A nanobody against a probable 2-phosphosulfolactate phosphatase

The starting design is a 126-residue nanobody that rests all three of its CDR loops on a surface of helices and loops on the target, a probable 2-phosphosulfolactate phosphatase. All structures and binding effects described here are computed, and none has been measured.

Target sequence: MSDPLSGRKPATVDVVFAPDLVPFADLTEKVVVAIDILRATSTITTALANGAASVTPVLTPAEAFSAAKRQANTLCCGERKGRKVDGFSLGNSPREFTPENIANKHLVTTTTNGTRTIRACLAAKHLLLGSFLNRLAVVKFIQDAKSDVVFVCAGRVGQFCTEDSVFAGACLSFLSSWQLSDAAKTALLLYQHHQADLLTMLKQCDHGRYLVSIDLAEDLDFCAQVDLYPIVPQMIDGRIRQKTIDT

Starting nanobody: QVQLVESGGGLVQAGDSLRLSCAASGRTSRILASGWFRQALGKEREFVAVIDRSVGITYYTDSVKGRFTISRDNAKNTVYLQMNSLKPEDTAVYYCARALYANIERFFKPSGYQYWGQGTQVTVSS

Structure prediction before any mutation:
């Protein structure tokens, strides 16, 4: 005799379009994907794919300098207004994060929007970082976890940004058996509009235009690459790592 | 630093199956992907299959797709290649390899891998 309550409801997917909306979302017991396509989560993904030992997101340059002094083999990285902070080893262009520059090193990073957004998501059961560069790896993690999911966009200056939502939509195109919120359906439609040419979408969005205006157009080409890195950065105990699943 | 030992090779008939194993020892925590290559007599070493260490995404060369399956056991630091429906053209020395970098463009070339096994011979007779 079957249990009338044994039917399974599909797992849900929501999208939070800007970090100020996070307090209205319940992140507990869920997979949360933090998104800052231009550039923070793209850059952190690149660093870990190229062998960085860890990435620690902090809120200020002063915090970054302090953390680097306390730990050997550590570099300060990040940006304000798109440009490397004076005294840091690296900025926030993913192209800087080569094996030669960062393999086996600990990185401490601060960015205008991305590090605040990542740290706003600490209530998550699993806090992942997403970018077009690791899209399929993120999707595979979600499919294996079979859990409720929230995509959290860093936005731009507290507001909606196209590129973060397009990335969430790209992941949603693989999650047809999940129950999508209205926000998730909106992100999926936005992705469907842009999917044939992600680079043009990045060039047309507000932050992409700003990056071009400060001579960082090549970062858009880099961040538009899809599935280059099969890794899943995870925030664990204040550090972001590529954690290997052991049995 | 990292030592790789392949096993499971041998002489078989066309249509048979073999399973290759590659155990890693040493400092394996930095490995981000594991692959198989093969080298037939008189030919260059060619890509066969790769699996990422994190979520298990796989890629195969076209001539083996559907017949070969790469898998991993991260707890044992071991990677497997299940080879079904073997053909004489699969005859080669098979090498396992491990990559320190997770870049898909590098996975298909030997230069993308920093550690290599000594190889195991697979011979498929008709």
């Amino acid at each position: 005799m079957s249990d009338p309550l044994s039917g399974r409801k599909p797992a849900t997917v929501d999208v939070v379009f800007a970090p100020d909306l996070v307090p209205f979302a319940d992140l507990t017991e869920k997979v949360v994907v933090a998104i800052d396509i231009l550039r923070a989560t793209s850059t952190i993904t690149t660093a870990l794919a190229n062998g960085a030992a860890s990435v620690t997101p902090v809120l200020t340059p002063a915090e970054a300098f302090s953390a680097a002094k306390r730990q050997a083999n550590t570099l300060c990285c990040g940006e304000r207004k798109g440009r490397k902070v004076d005294g840091f080893s690296l900025g926030n262009s993913p192209r800087e994060f080569t094996p030669e520059n960062i393999a086996n090193k600990h990185l401490v990073t601060t960015t205008t929007n991305g590090t605040r957004t990542i740290r706003a998501c600490l209530a998550a059961k699993h806090l992942l970082l997403g970018s077009f560069l690791n899209r399929l790896a993120v999707v595979k993690f979600i499919q294996d976890a079979k859990s409720d999911v929230v995509f959290v966009c860093a936005g731009r200056v507290g507001q909606f940004c196209t590129e973060d939502s397009v990335f969430a939509g790209a992941c949603l195109s693989f999650l047809s058996s999940w129950q999508l919120s209205d926000a998730a359906k909106t992100a999926l439609l936005l992705y469907q509009h842009h999917q044939a040419d992600l680079l043009t979408m990045l060039k047309q969005c507000d932050h992409g235009r700003y990056l071009v205006s400060i001579d960082l157009a090549e970062d858009l080409d880099f961040c538009a690459q899809v599935d280059l890195y099969p890794i899943v950065p995870q925030m664990i105990d204040g550090r972001i790592r590529q954690k290997t699943i052991d049995t | 630093q990292v030592q790789l030992v392949e096993s499971g090779g041998g002489l078989v008939q066309a249509g048979d199956s073999l399973r290759l194993s590659c155990a890693a020892s040493g400092r394996t925590s930095r490995i981000l992907a594991s692959g198989w290559f093969r080298q037939a007599l008189g030919k260059e070493r060619e890509f066969v299959a790769v699996i990422d260490r994190s979520v298990g995404i796989t890629y195969y060369t076209d001539s083996v797709k559907g017949r070969f399956t790469i898998s991993r056991d991260n707890a044992k630091n071991t990677v497997y290649l299940q080879m079904n429906s073997l053909k004489p053209e699969d005859t080669a020395v098979y090498y396992c390899a491990r990559a320190l970098y997770a870049n898909i463009e590098r996975f298909f070339k030997p230069s993308g891998y920093q550690y290599w096994g000594q190889g195991t011979q697979v011979t498929v007779s008709s």

Numbering is sequential along each chain and follows no antibody scheme. CDR1 reaches the target's Ala49, Asn104 and Gln242, while CDR2 lies against the helix carrying Leu136 to Phe141. CDR3 forms backbone hydrogen bonds with the target's Ala49 and Leu228. Each candidate mutates the running best, initially this design. Mutated residues always belong to the nanobody, and the partners named for them belong to the target.

The first candidate combines D52N, R53I, Y101I and N103Y. Asp52 lies against Pro230, Arg53 against Thr244, Tyr101 against Asn50 and Pro99, and Asn103 against Leu228 and Tyr229. Binding is predicted to be greatly impaired. The model cannot place this variant reliably, and with two loops altered, no single mutation can be blamed.

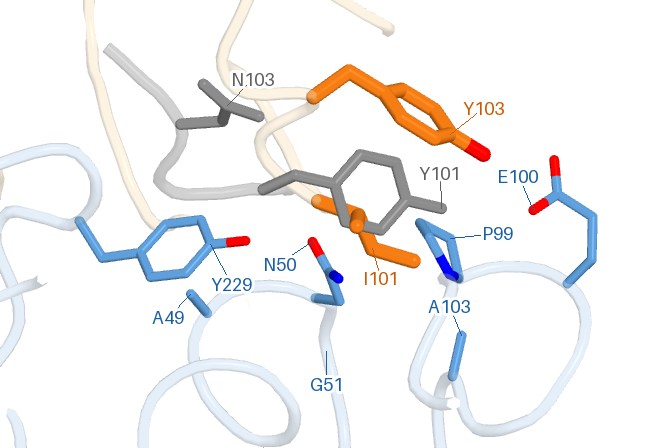
N103Y and Y101I, overlaid on the starting pose near the target's Asn50, Pro99 and Tyr229, with old side chains gray, new ones orange and target residues blue. These views use one predicted model apiece and draw its polar contacts as dashes; the description keeps to bonds found in a majority of the models.

L32M and D52E change Leu32, which touches Ala49 and Gln242, and Asp52, beside Pro230. By the model, this candidate is far less likely to bind. Its position is uncertain, but longer, more flexible side chains may be harder to settle here, even with similar chemistry.

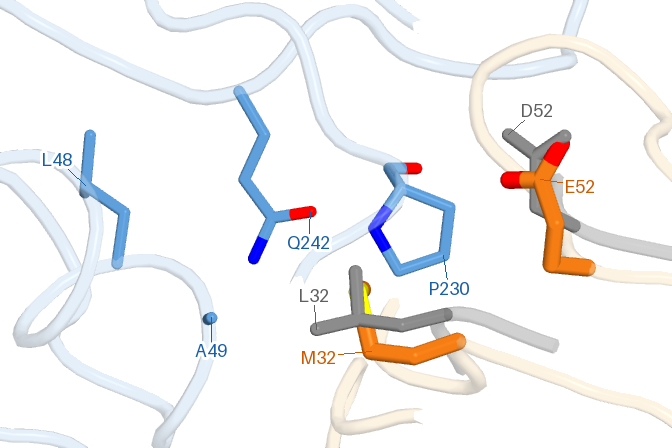
L32M and D52E beside the target's Ala49, Pro230 and Gln242.

R30L and R53L replace two arginines: Arg30, hydrogen-bonded to the target's Asn104, and Arg53, which meets Thr244. The expected result is a much weaker binder. No dependable arrangement emerges, though leucine's inability to make the side-chain hydrogen bond is a plausible contributor.

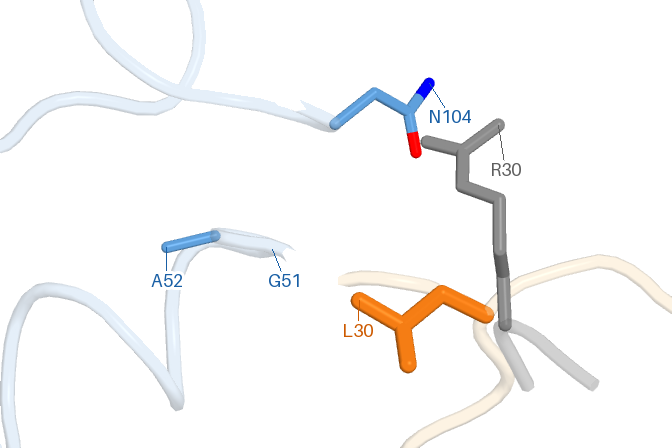
R30L, overlaid on the starting pose near the target's Gly51 and Asn104.

Next come L32Y, V55I, L100G and Y101E. Leu32 contacts Ala49 and Gln242, Val55 sits against Ala137, Lys140 and Phe141, Leu100 grazes Ala49, and Tyr101 covers Asn50 and Pro99. Together they are predicted to impair binding severely. The complex is too uncertain to show which mutation matters.

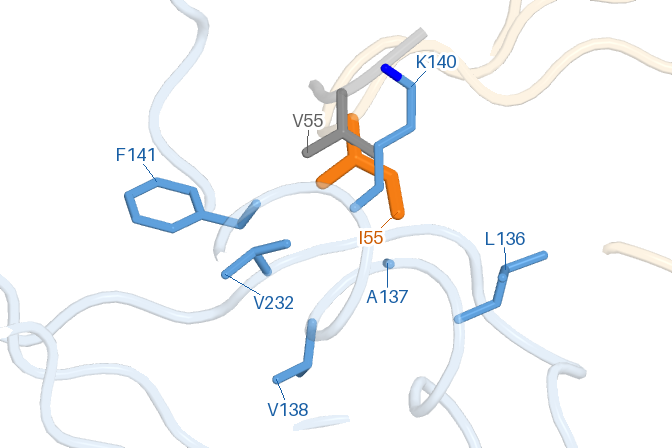
V55I, overlaid on the starting pose near the target's Ala137, Lys140 and Phe141.

I57L alters the residue against Leu136 and Ala137. With it comes A102Y, at an alanine that touches Ala49 and Pro230 and bonds to Ala49 backbone to backbone. The model finds binding much less likely. It offers no trustworthy placement, but a ring may not fit where the two main chains come so close.

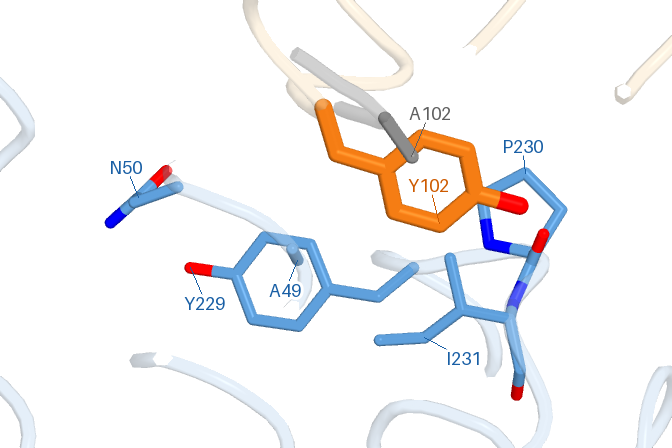
A102Y, overlaid on the starting pose near the target's Ala49 and Pro230.

Another candidate carries R53P, S54T, Y59L and F107L. Arg53 meets Thr244, Ser54 hydrogen-bonds to Gln242, Tyr59 brushes Leu136, and Phe107 rests on Pro230. A far weaker binder is expected. Its docking is unresolved; proline and a branched threonine side by side could distort CDR2.

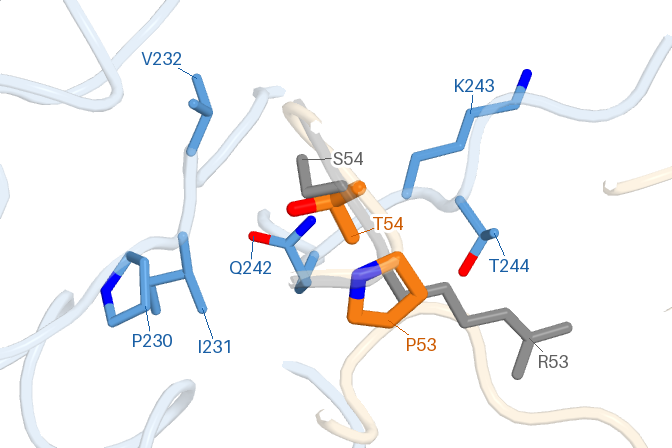
S54T and R53P, overlaid on the starting pose near the target's Val232, Gln242 and Thr244.

G56S and I104Y affect Gly56, which skims Lys140, and Ile104, which lies on Leu228 and shares a backbone hydrogen bond with it. The pair is predicted to impair binding sharply. There is no reliable structure to inspect, but tyrosine may be too bulky for that backbone pairing.

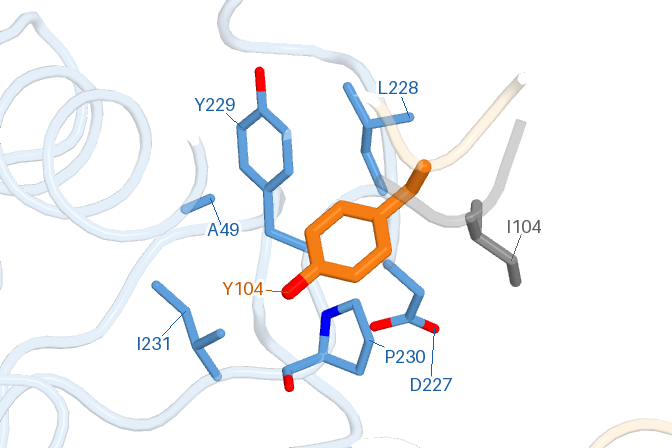
I104Y, overlaid on the starting pose near the target's Leu228 and Pro230.

D52Y, A99S, E105K and F108R arrive together. Asp52 touches Pro230 and Glu105 touches Leu228, while the nanobody's Ala99 and Phe108 have no lasting partners. This candidate is predicted to improve binding and becomes the running best, with all four mutations carried forward.

Tyr52 stays against Pro230, and Lys105 keeps Leu228 while adding a hydrogen bond to Gln225. Ser99 and Arg108 still make no steady contact. Elsewhere, Ser54 gains a hydrogen bond to the backbone of Val232, and Ile57 reaches Pro230 as Phe107 leaves it. An aromatic face probably suits the proline ring better than a carboxylate does, though the credit cannot be divided among the mutations.

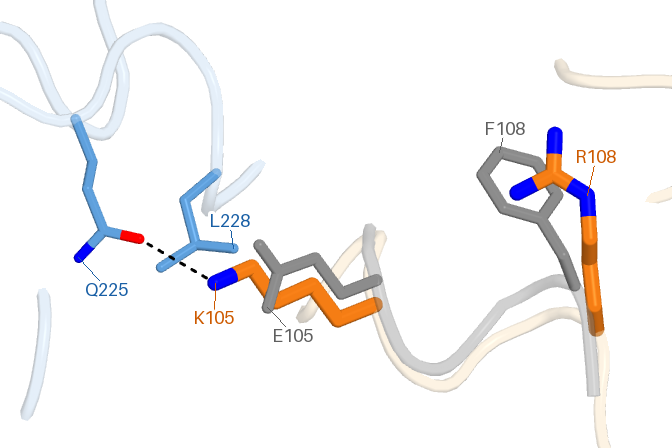
E105K and F108R, shown with the target's Gln225 and Leu228.

On this new background, Y101N and A102S change the tyrosine over Asn50 and Pro99 and the alanine bonded to Ala49. Modelled binding becomes far less likely. The nanobody has no well-defined position, perhaps because small polar side chains replace a broad ring and a close-fitting methyl group.

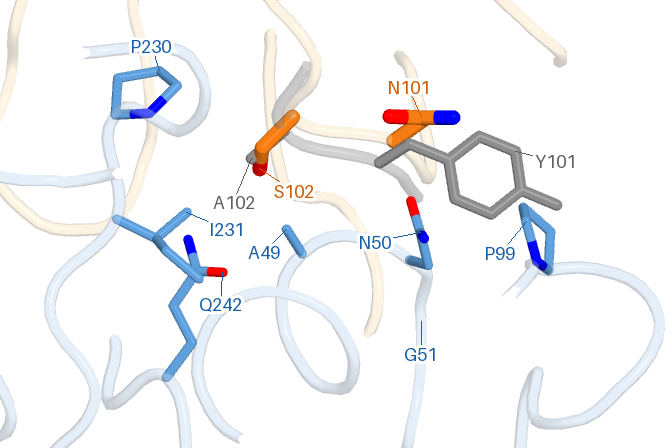
A102S and Y101N near the target's Ala49, Asn50 and Pro99.

The next set is L32P, L100Y, I104L and R106K. Leu32 contacts Ala49 and Gln242, and Ile104 now lies on both Leu228 and Pro230. Leu100 only brushes Ala49 and Gly51, as Arg106 does Pro99. The variant is expected to be a much weaker binder. Its placement is doubtful, although proline could bend CDR1 and leucine branches differently from isoleucine.

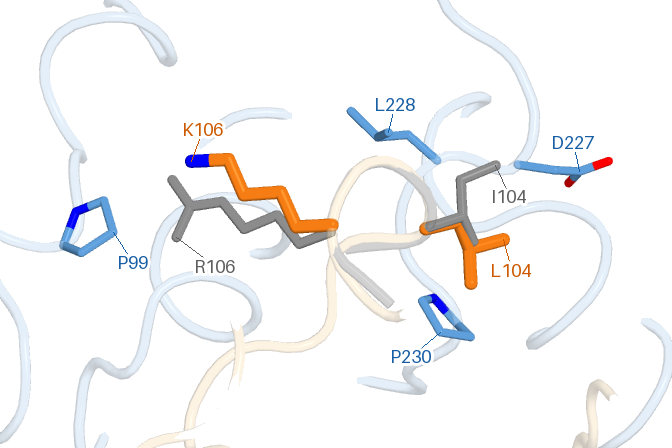
I104L and R106K near the target's Pro99, Leu228 and Pro230.

T28R, V55A, Y101K and I104V follow. Thr28 has no steady partner, Val55 meets Ala137, Lys140 and Phe141, Tyr101 meets Asn50 and Pro99, and Ile104 meets Leu228 and Pro230. The prediction is heavily impaired binding. No convincing complex forms, but shrinking Val55 and removing the Tyr101 ring may cost too much contact surface.

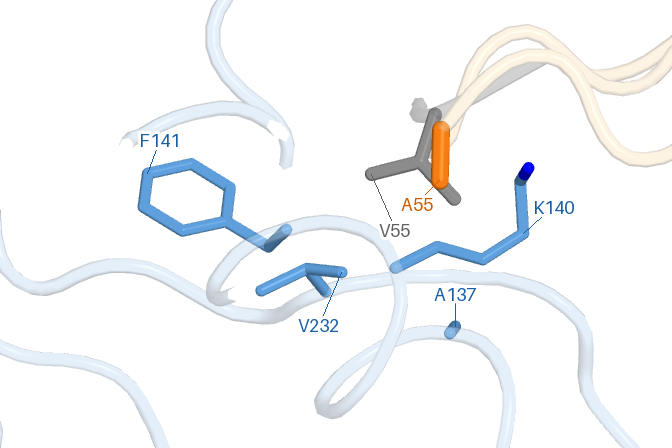
V55A, overlaid on the running best's pose near the target's Ala137, Lys140 and Phe141.

G56A and Y101D revisit the glycine near Lys140 and the tyrosine on Asn50 and Pro99. This pair is much less likely to bind, by the model. Ala56 still skims Lys140, but Asp101 loses both partners and only grazes Ala49. Val55 also leaves Phe141, and Ala102 leaves Pro230. A short, charged side chain probably cannot cover the surface the ring did.

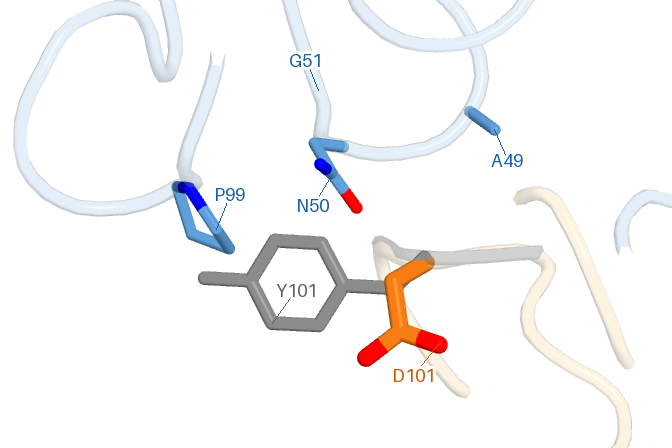
Y101D beside the target's Ala49, Asn50 and Pro99.

L32Y and R53S replace the leucine against Ala49 and Gln242 and the arginine against Thr244. The model expects a far weaker binder. Tyr32 hydrogen-bonds to the backbone of Leu48 and contacts Ile231, Gln242 and Thr244, while Ser53 just reaches Ile245. Val55 trades Lys140 and Phe141 for Pro230 and Ile231, and Ser54 loses its bond to Val232. The new contacts apparently fail to compensate for CDR2 shifting along the target.

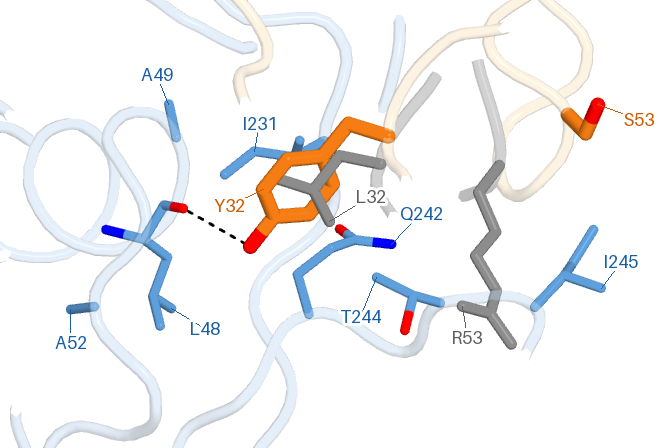
L32Y and R53S among the target's Leu48, Ile231, Gln242 and Thr244.

R30Y and Y101L change the arginine bonded to the target's Asn104 and the tyrosine on Asn50 and Pro99. Binding is predicted to be strongly impaired. Leu101 keeps both partners, but Tyr30 holds none, and Arg53 and Ala102 lose Thr244 and Pro230, respectively. The missing arginine bond is a likely cause, though leucine may also be an imperfect substitute for the ring.

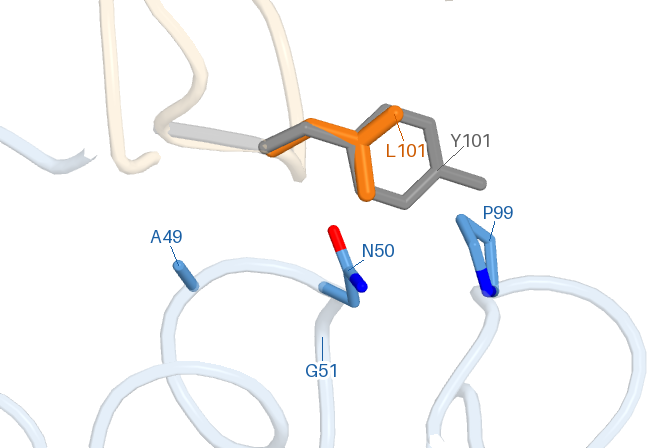
Y101L beside the target's Asn50 and Pro99.

I104V and F107N change Ile104, on Leu228 and Pro230, and Phe107, which no longer has a steady partner. The candidate is expected to be a stronger binder and becomes the running best. Val104 preserves both contacts and the backbone bond, while Asn107 stays free of the target. Framework Asn74 gains contact with Asp246, but Ala102 stops nestling against Ala49 and Pro230, and Lys105 loses its bond to Gln225.

These contacts do not readily explain the gain, although removing an unused hydrophobic ring may help. Since I104V also appeared in a much weaker predicted binder, its accompanying mutations evidently matter.

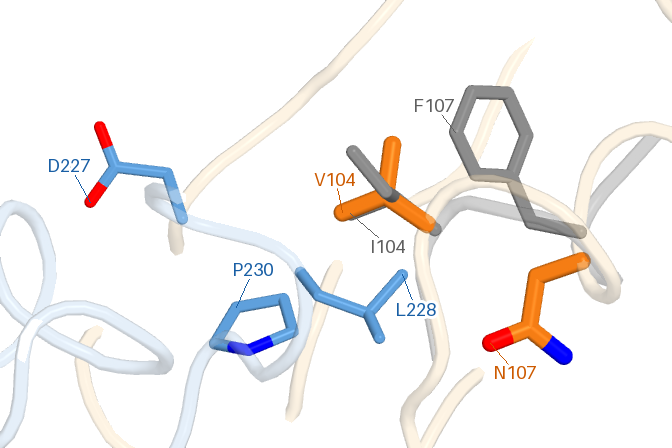
I104V and F107N, shown with the target's Asp227, Leu228 and Pro230.

This is the best design overall, carrying D52Y, A99S, I104V, E105K, F107N and F108R. It is predicted to bind far better than the start, and the model is confident of its interface.

Final nanobody: QVQLVESGGGLVQAGDSLRLSCAASGRTSRILASGWFRQALGKEREFVAVIYRSVGITYYTDSVKGRFTISRDNAKNTVYLQMNSLKPEDTAVYYCARSLYANVKRNRKPSGYQYWGQGTQVTVSS

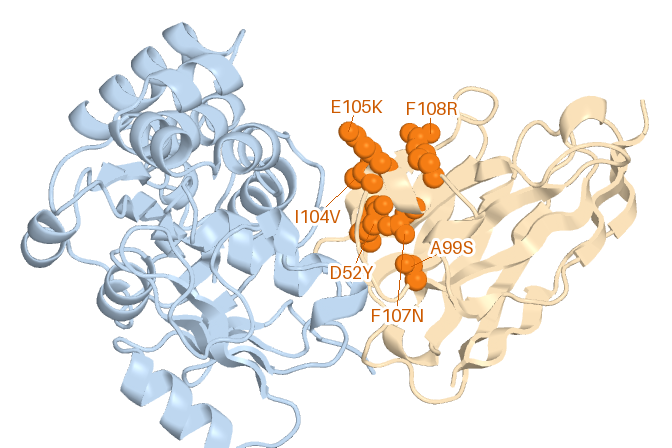
The final complex, with the target pale blue, the nanobody pale orange and side chains that differ from the start as orange spheres.

The predictions favor a binder that covers the target's Leu228 to Pro230 stretch, using Tyr52, Ile57, Asn103, a compact branched residue at 104 and the long side chain of Lys105. Binder positions 102 and 104 supply backbone bonds to the target's Ala49 and Leu228, with a small alanine retained at 102. The binder's Val55 and Ile57 give aliphatic cover to the target's Leu136 to Phe141 helix, and its Leu32 sits against Ala49 and Gln242. Polar anchoring comes from Arg30, bonded to the target's Asn104, and Ser54, bonded to Val232 and Gln242. Binder positions 99, 107 and 108 make no steady contact and accept polar side chains.

The predictions disfavor bulky rings at binder positions 102 and 104, and every tested replacement of Arg30, Leu32, Arg53, Val55 or Tyr101, whose ring spans the target's Asn50 and Pro99. No mutation is tested alone, so these preferences remain inferences from combinations.